Client: My target is a globin domain-containing protein from Ascaridoidea, possibly just one domain of it: MYRLEYCNNLRPRCMDRLNARQRHIVQETFKVLDEDAAKAGLTIYARLLCKYPQYKNIWPQFRAIPDSSLVMSRELQMYGIVFMNAMRYIVDNIDNDEAIKEKIISIAGSHKKWGVHKTHIKNILVELLEVLCDRLRRNDPEVNDAWTVFIITLADLIDEVAN

My starting binder is this nanobody: QVQLVESGGGLVQAGDSLRLSCAASGRTSSIDAMGWFRQAPGKERERVASIDTGGSITDYADSVKGRFTISRDNAKRTLYLQMNTLKPEDTAVYYCAALEYFDWSYWGQGTQVTVSS

The predicted pose of the binder on its target:
């Protein structure tokens, strides 16, 4: 069975678990991260690799960067932007199932190749939420709930396509 | 989906300059970054320079810093590599590549650069 056939069996509405208010919250609060996407992406990856140093070895693009210069490297800044571009696309298209399915297929293909699993995806997205909460300078339960549903939904969708 | 075509290679003397171009066509909206790679005979392909599609982050291999400059013309969908103060060690086939997500998925056919002493 081809992966494309598998992907075509995805649910008609990819973000069904989020209600309209939660989708709005995700879109509006993401703008706070996106005001300085390069810094946000770098901070997310720096936090991730601080908590999970072994994750450096999962992505081929990180393996060549010396540990002593990793968090200040232009390569990590570049990949932070790549991460934020992917997130921006998904968030901007949160109500567009076709756009999300297309993006998920692309992401999942890379993740399967590198052995990136659901747990790795959730851990990165948790770090995104932590950086977001720091920038909002508050711990709003409604924002946390919306993002938690979004994180779980996105991680599940990517994992379903990859496996 | 994305096609990349390099041009501008050739035979030059040490100390000369050369400018490589890469024309991109097809579905380029998913491209996060572009870069130049090179492969000398008997060696592994190595990244030379890269630039994100927004143009905010450039990165260079240590061996070319200060001598090479990567740039883009978004209107022409063209990537450039300005190579100054060329050395015999820069002799290689140079490839244009495009990054989709975290994968360098698209590659040109390559253009030969030969630097004679």
């Amino acid at each position: 069975m081809y992966r494309l056939e598998y992907c075509n069996n995805l649910r008609p509405r990819c973000m069904d678990r989020l209600n309209a208010r939660q989708r709005h919250i995700v879109q509006e609060t993401f703008k706070v991260l996106d005001e300085d996407a390069a810094k946000a992406g770098l901070t997310i990856y720096a936090r991730l690799l601080c908590k999970y140093p072994q994750y450096k070895n999962i992505w081929p693009q990180f393996r060549a960067i010396p540990d002593s210069s990793l968090v200040m490297s232009r390569e990590l800044q570049m990949y932070g932007i790549v991460f934020m571009n992917a997130m921006r696309y998904i968030v901007d298209n949160i109500d567009n199932d076709e756009a999300i399915k297309e993006k998920i297929i692309s992401i999942a293909g890379s993740h399967k190749k590198w052995g990136v699993h659901k747990t790795h995806i959730k851990n990165i997205l948790v770090e995104l939420l932590e950086v977001l909460c720091d920038r909002l300078r508050r711990n709003d339960p409604e924002v946390n709930d919306a993002w938690t549903v979004f994180i779980i939904t996105l991680a599940d969708l990517i994992d379903e396509v990859a496996n | 989906q994305v096609q990349l075509v390099e041009s501008g290679g050739g035979l030059v003397q040490a100390g000369d300059s050369l400018r490589l171009s890469c024309a991109a066509s097809g579905r380029t909206s998913s491209i996060d970054a572009m870069g130049w790679f090179r492969q000398a005979p008997g060696k592994e392909r190595e990244r030379v320079a890269s630039i994100d599609t927004g143009g905010s982050i450039t990165d260079y291999a240590d061996s070319v810093k200060g001598r090479f400059t990567i740039s883009r013309d978004n209107a022409k969908r063209t990537l450039y590599l300005q190579m100054n103060t060329l050395k015999p060690e820069d002799t290689a086939v140079y490839y244009c590549a495009a990054l989709e997500y975290f994968d360098w998925s698209y590659w040109g056919q390559g253009t030969q650069v030969t630097v004679s002493s």

Where does it sit?

Consultant: It is modelled against a helical surface that mixes hydrophobic and charged side chains. All structures and effects here come from computational prediction, not measurement. Residues are numbered sequentially along each chain, not by an antibody scheme, and each variant is compared with the parent sequence, the best design so far.

Client: Does A33F in CDR1 raise, lower or preserve binding?

Consultant: It is predicted to preserve it. Alanine only grazes target M78, while phenylalanine lies against M78, I81 and V82. Contacts shift elsewhere, with binder L99 and W104 reaching target M78 and binder D52 leaving it, so gains and losses may cancel. The parent sequence stays.

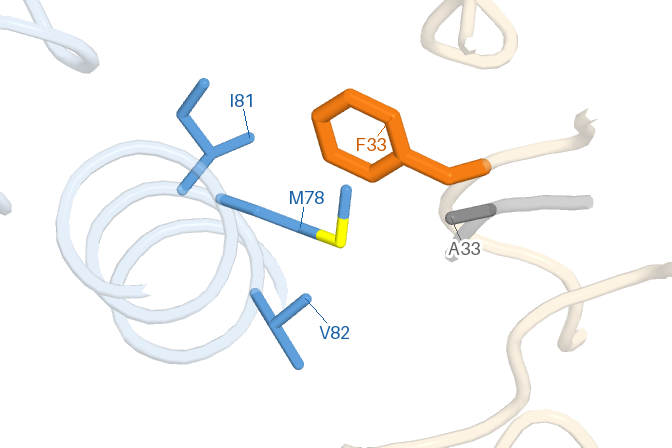
A33F is shown with target M78, I81 and V82, with the old side chain gray, the new one orange and target residues blue. These views use one predicted model apiece and draw its polar contacts as dashes; the text follows the consensus of the predictions, so the two can differ.

Client: Is the effect of S30L on affinity positive, negative or null?

Consultant: Null, as modelled. This CDR1 serine has no steady partner, and leucine reaches target Y89 and E102. The added contact brings no evident benefit, so serine stays.

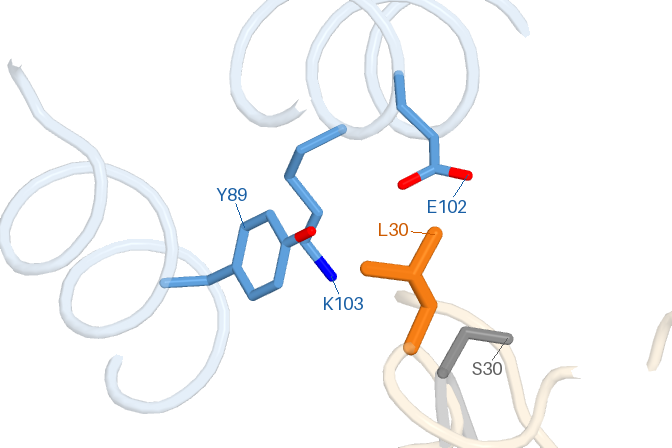
S30L is shown with target Y89, E102 and K103.

Client: Tighter or looser binding after D103H in CDR3?

Consultant: Looser, by prediction. Aspartate forms a salt bridge with target K113, which a mostly neutral histidine would be unlikely to replace. That is an inference, since the variant cannot be placed reliably on the target.

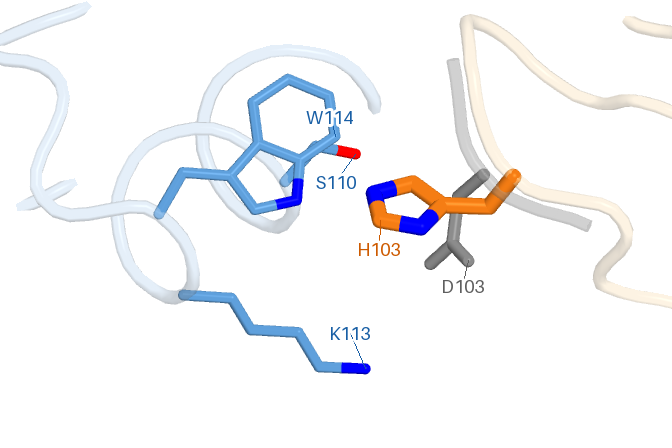
D103H is shown with target S110, K113 and W114.

Client: I need a binder at least as good as the parent sequence. Does D32E clear that bar?

Consultant: No, it is predicted to fall far short. In CDR1, D32 rests against target V82 and hydrogen bonds to N85. Glutamate keeps the charge but gives no dependable binding arrangement, suggesting that its extra length fits poorly.

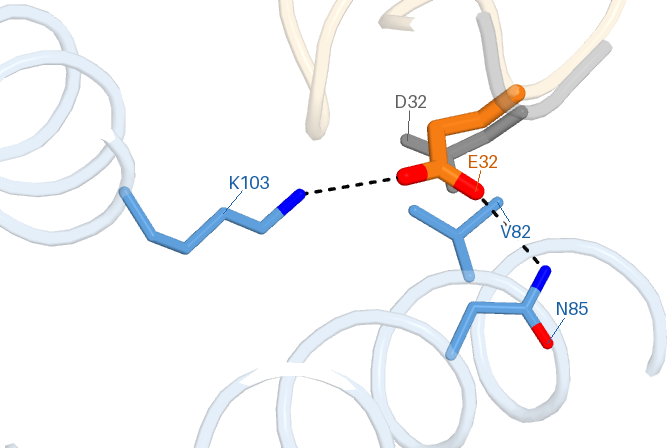
D32E is shown with target V82, N85 and K103.

Client: Would D32P strengthen the binder's grip?

Consultant: No, the computed grip is much weaker, and the binder's placement is uncertain. Proline's side chain cannot hydrogen bond to target N85, and its ring may also distort the loop.

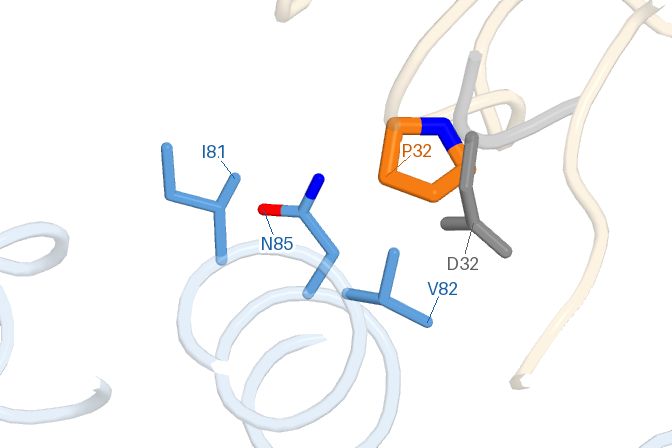
D32P is shown with target I81, V82 and N85.

Client: Following I57F in CDR2, how does the binder compare with the parent sequence?

Consultant: It is expected to bind worse. The ring keeps isoleucine's contacts with target Q77, M78 and I81 but loses R74. Although binder D59 gains a salt bridge to that arginine, binder D32 loses its hydrogen bond to target N85. The extra bulk may nudge the interface out of register.

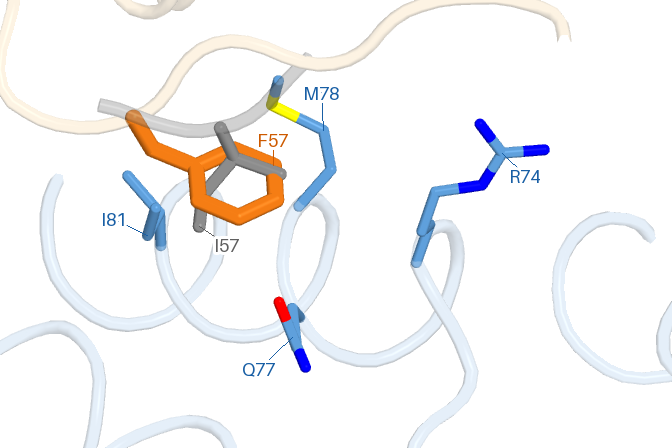
I57F is shown with target R74, Q77, M78 and I81.

Client: Does D52Q raise, lower or preserve binding?

Consultant: It lowers predicted binding. This CDR2 aspartate sits against target M78, whereas glutamine meets I81 instead. The spot may favor a shorter side chain or a charged one, and this change cannot separate the two.

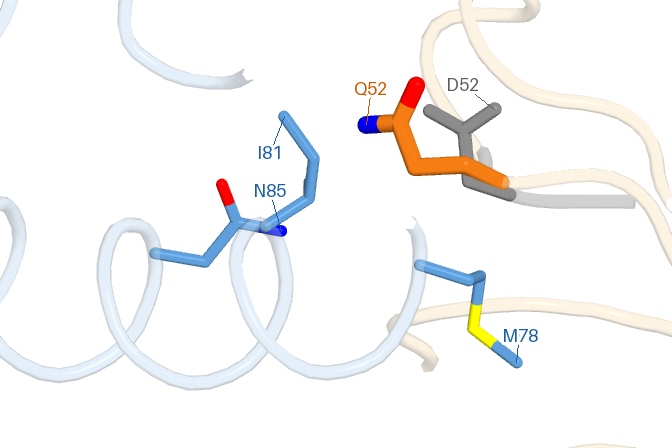
D52Q is shown with target M78, I81 and N85.

Client: Is R27H in CDR1 positive, negative or null for affinity?

Consultant: Null, in the prediction. Arginine's salt bridge to target E102 disappears, and histidine finds no lasting partner. That bridge therefore seems dispensable, but the parent sequence remains the starting one.

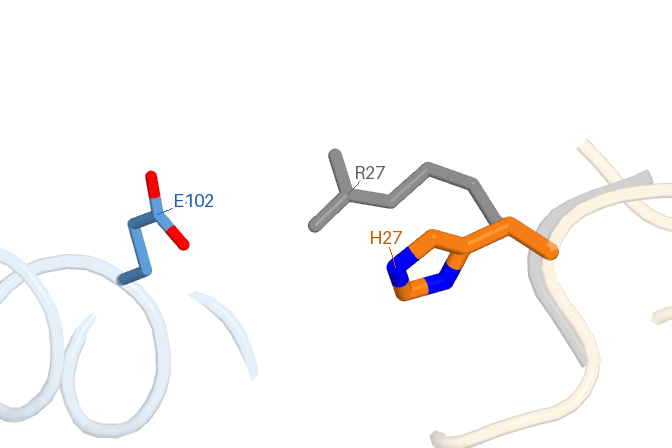
R27H is shown with target E102.

Client: Tighter or looser after F102Y in CDR3?

Consultant: Tighter, as computed. Phenylalanine nestles among target Y45, Q61, Y79, V82, F83 and W114. Tyrosine stays in this largely aromatic pocket, trades F83 for W59, and adds a hydrogen bond to Y45 and a backbone hydrogen bond with Q61. Its hydroxyl plausibly supplies a polar anchor while the ring still fills the space. F102Y joins the parent sequence.

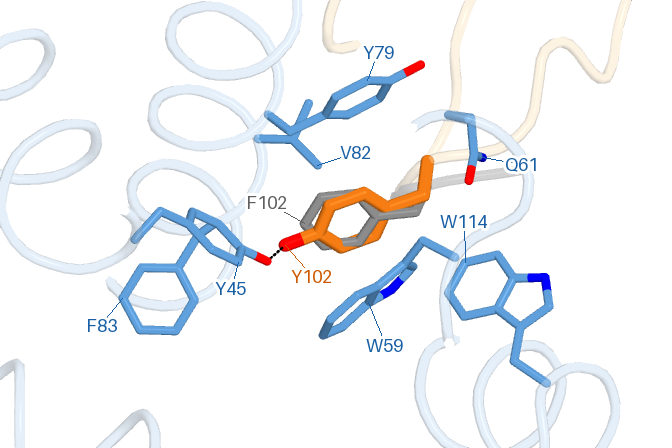
F102Y is shown with target Y45, W59, Q61, Y79, V82, F83 and W114.

Client: Is Y102V at least as good as this new parent sequence?

Consultant: No, its predicted binding falls short. Valine touches only target Y79 and W114 and makes none of tyrosine's hydrogen bonds. It is probably too small to span the pocket.

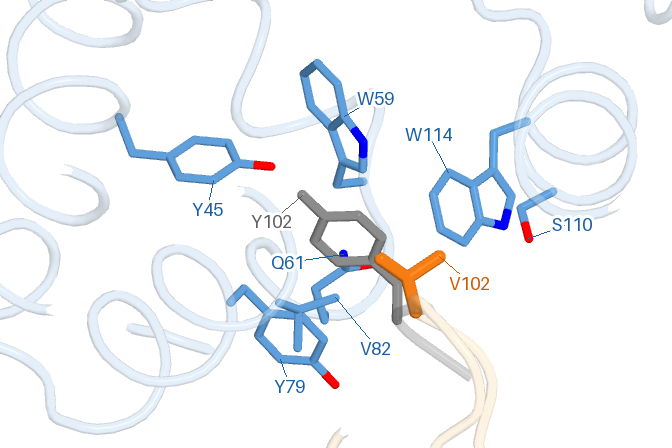
Y102V is shown with target residues including Y45, Y79 and W114.

Client: Would Y101F, next door, strengthen the grip?

Consultant: No, it weakens the modelled grip. Phenylalanine still lies against target I107, S110, H111 and W114 and adds V82, but the hydrogen bond to H111 is gone. With the ring contacts retained, the missing hydroxyl is the likely cause.

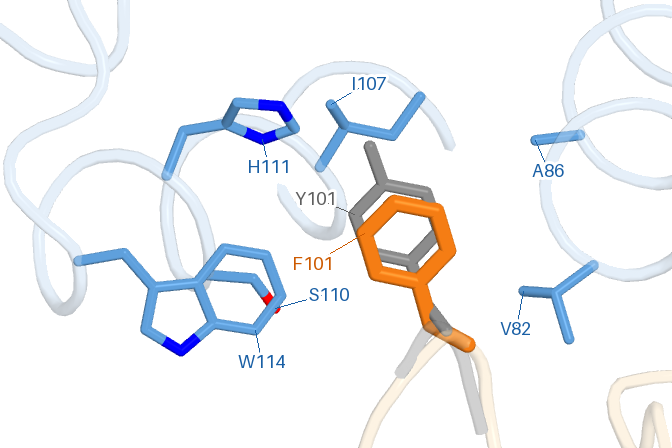
Y101F is shown with target V82, A86, I107, S110, H111 and W114.

Client: How does Y102M compare with the parent sequence?

Consultant: It is predicted to bind worse. Methionine reaches target Y45, F62, Y79, V82 and W114 and keeps the backbone hydrogen bond with Q61. The hydrogen bond to Y45 goes, as does the one between binder D32 and target N85. Flexible hydrophobic filling seems a poor substitute for tyrosine.

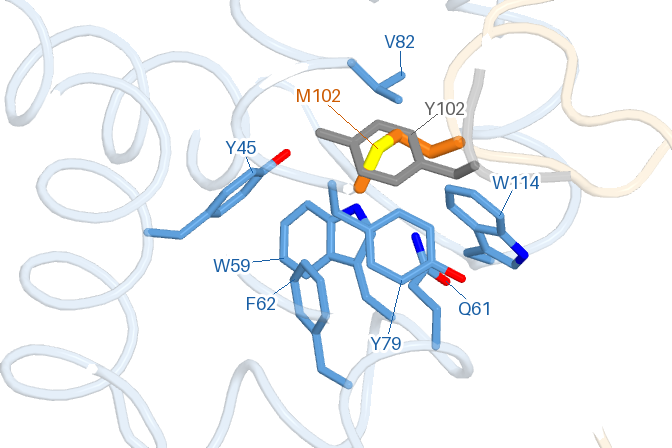
Y102M is shown with target residues including Y45, Q61, F62 and W114.

Client: Does D32N raise, lower or preserve binding?

Consultant: It sharply lowers predicted binding, and no trustworthy complex emerges. Asparagine is about the right size for aspartate's place beside target V82 and N85, so the negative charge may matter.

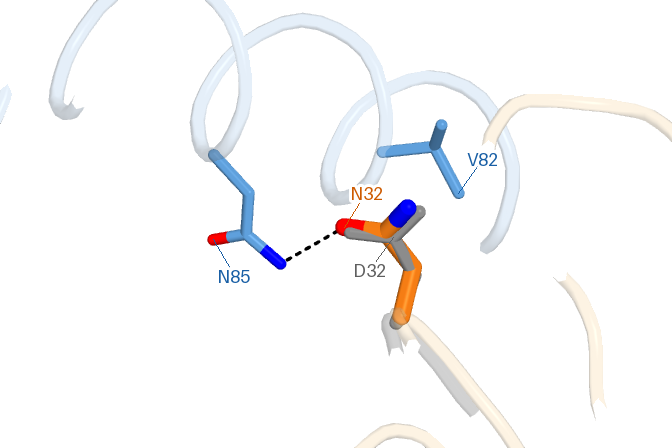
D32N is shown with target V82 and N85.

Client: Is the effect of D103E positive, negative or null?

Consultant: Positive for computed affinity. Glutamate keeps the salt bridge to target K113 and also leans on W114. Its extra methylene probably lets it reach the ring without giving up the charge pair. E103 is carried forward alongside Y102.

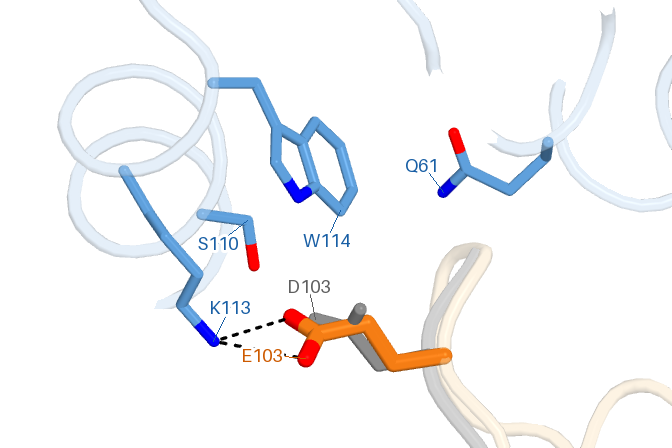
D103E is shown with target Q61, S110, K113 and W114.

Client: Tighter or looser with D32N on this updated parent sequence?

Consultant: Far looser, by prediction. Here asparagine retains both the contact with target V82 and the hydrogen bond to N85, with only small shifts elsewhere. The contacts do not explain so large a drop, though lost charge remains a candidate.

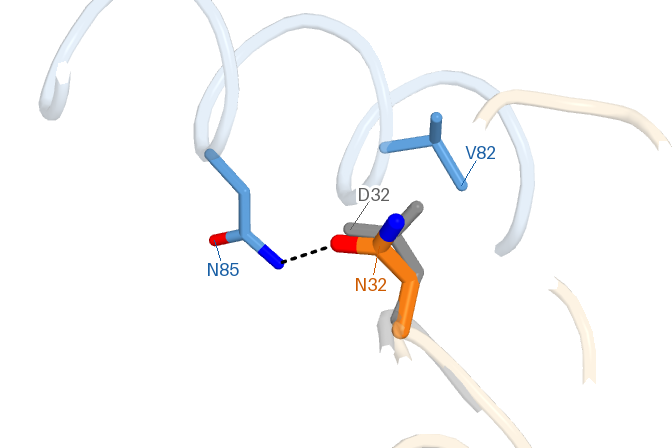
D32N is shown beside target V82 and N85.

Client: Does Y102S at least match the parent sequence?

Consultant: No, it is expected to fall far short, and how it would sit is unresolved. Serine has a hydroxyl, but presumably cannot reach target Y45 or replace the ring against Y79, V82 and W114.

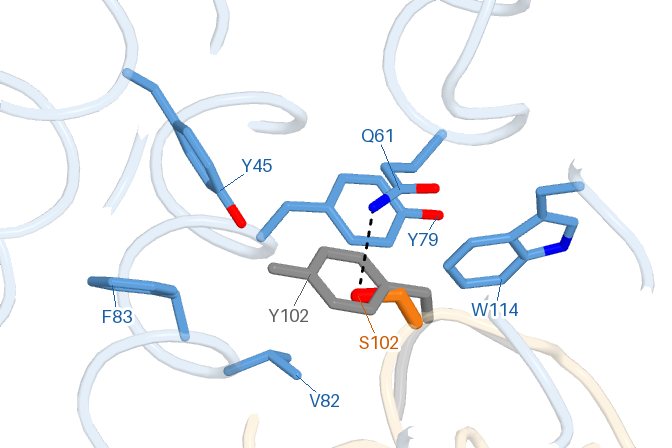
Y102S is shown with target Y45, Q61, Y79, V82, F83 and W114.

Client: Would G54R in CDR2 strengthen the grip?

Consultant: Yes, it strengthens predicted binding. Glycine makes no consistent contact, whereas arginine forms a salt bridge with target D34 and lies along target R88. Binder I57 also regains target I81. These gains apparently outweigh having like charges close together, and G54R enters the parent sequence.

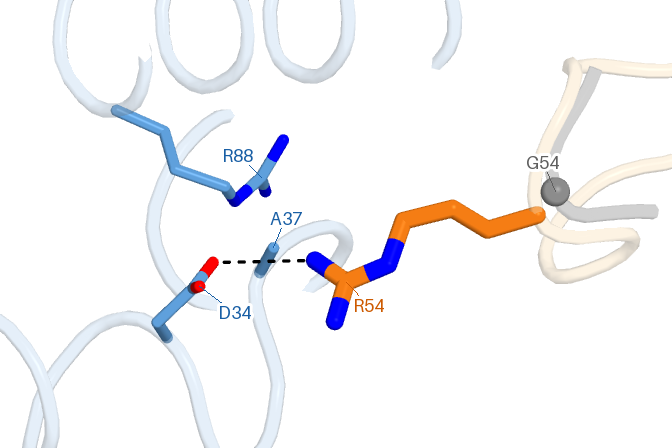
G54R is shown with target D34, A37 and R88.

Client: Following D52F, how does the binder compare?

Consultant: It is predicted to bind far worse, with no reliable placement. Aspartate fits against target M78 and I81. Those hydrophobic neighbors might seem to invite a ring, but there may be too little room, which would also fit the glutamine result.

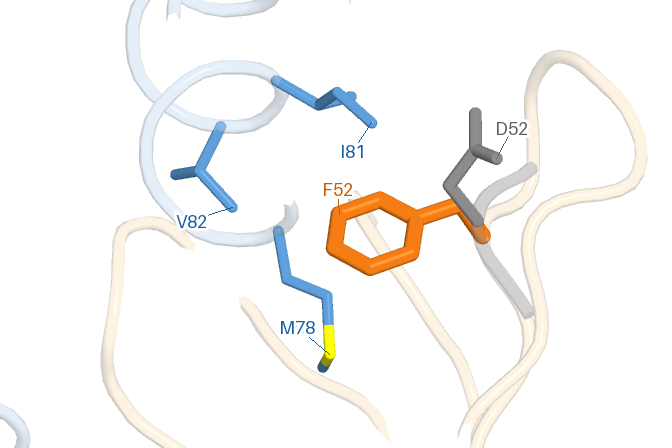
D52F is shown with target M78, I81 and V82.

Client: Which design is best overall?

Consultant: G54R/F102Y/D103E, which is predicted to bind far better than the start and has a confidently modelled interface. Its sequence is: QVQLVESGGGLVQAGDSLRLSCAASGRTSSIDAMGWFRQAPGKERERVASIDTRGSITDYADSVKGRFTISRDNAKRTLYLQMNTLKPEDTAVYYCAALEYYEWSYWGQGTQVTVSS

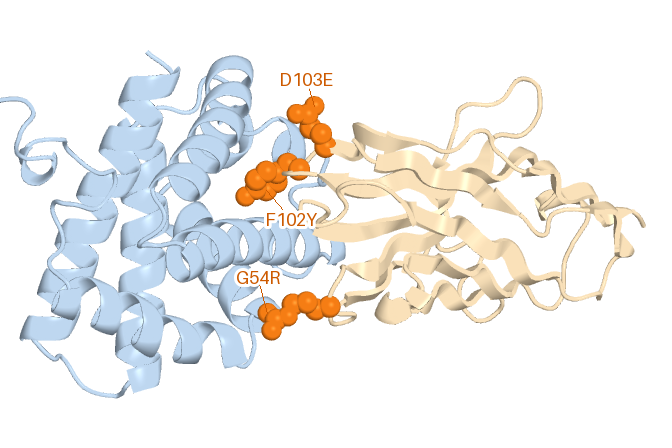
The final complex is shown with the target pale blue, the binder pale orange and the G54R/F102Y/D103E side chains as orange spheres.

Client: So what does this target want from a binder?

Consultant: In CDR3, the predictions favor rings that also hydrogen bond: Y101 to target H111, and Y102 to target Y45 in the aromatic pocket. Beside them, they favor glutamate at 103, long enough to pair with target K113 while touching W114.

In CDR1, they strongly prefer aspartate at 32, facing target V82 and N85, where both length and charge seem to count. In CDR2, they favor compact D52 and aliphatic I57 against target M78 and I81, plus arginine at 54 reaching target D34.

They argue against larger side chains at binder positions 52 and 57, dropping the hydroxyl at 101, replacing the tyrosine at 102, or removing the acid at 32 or 103. Extra hydrophobic contact at 30 or 33 is tolerated but brings no predicted gain.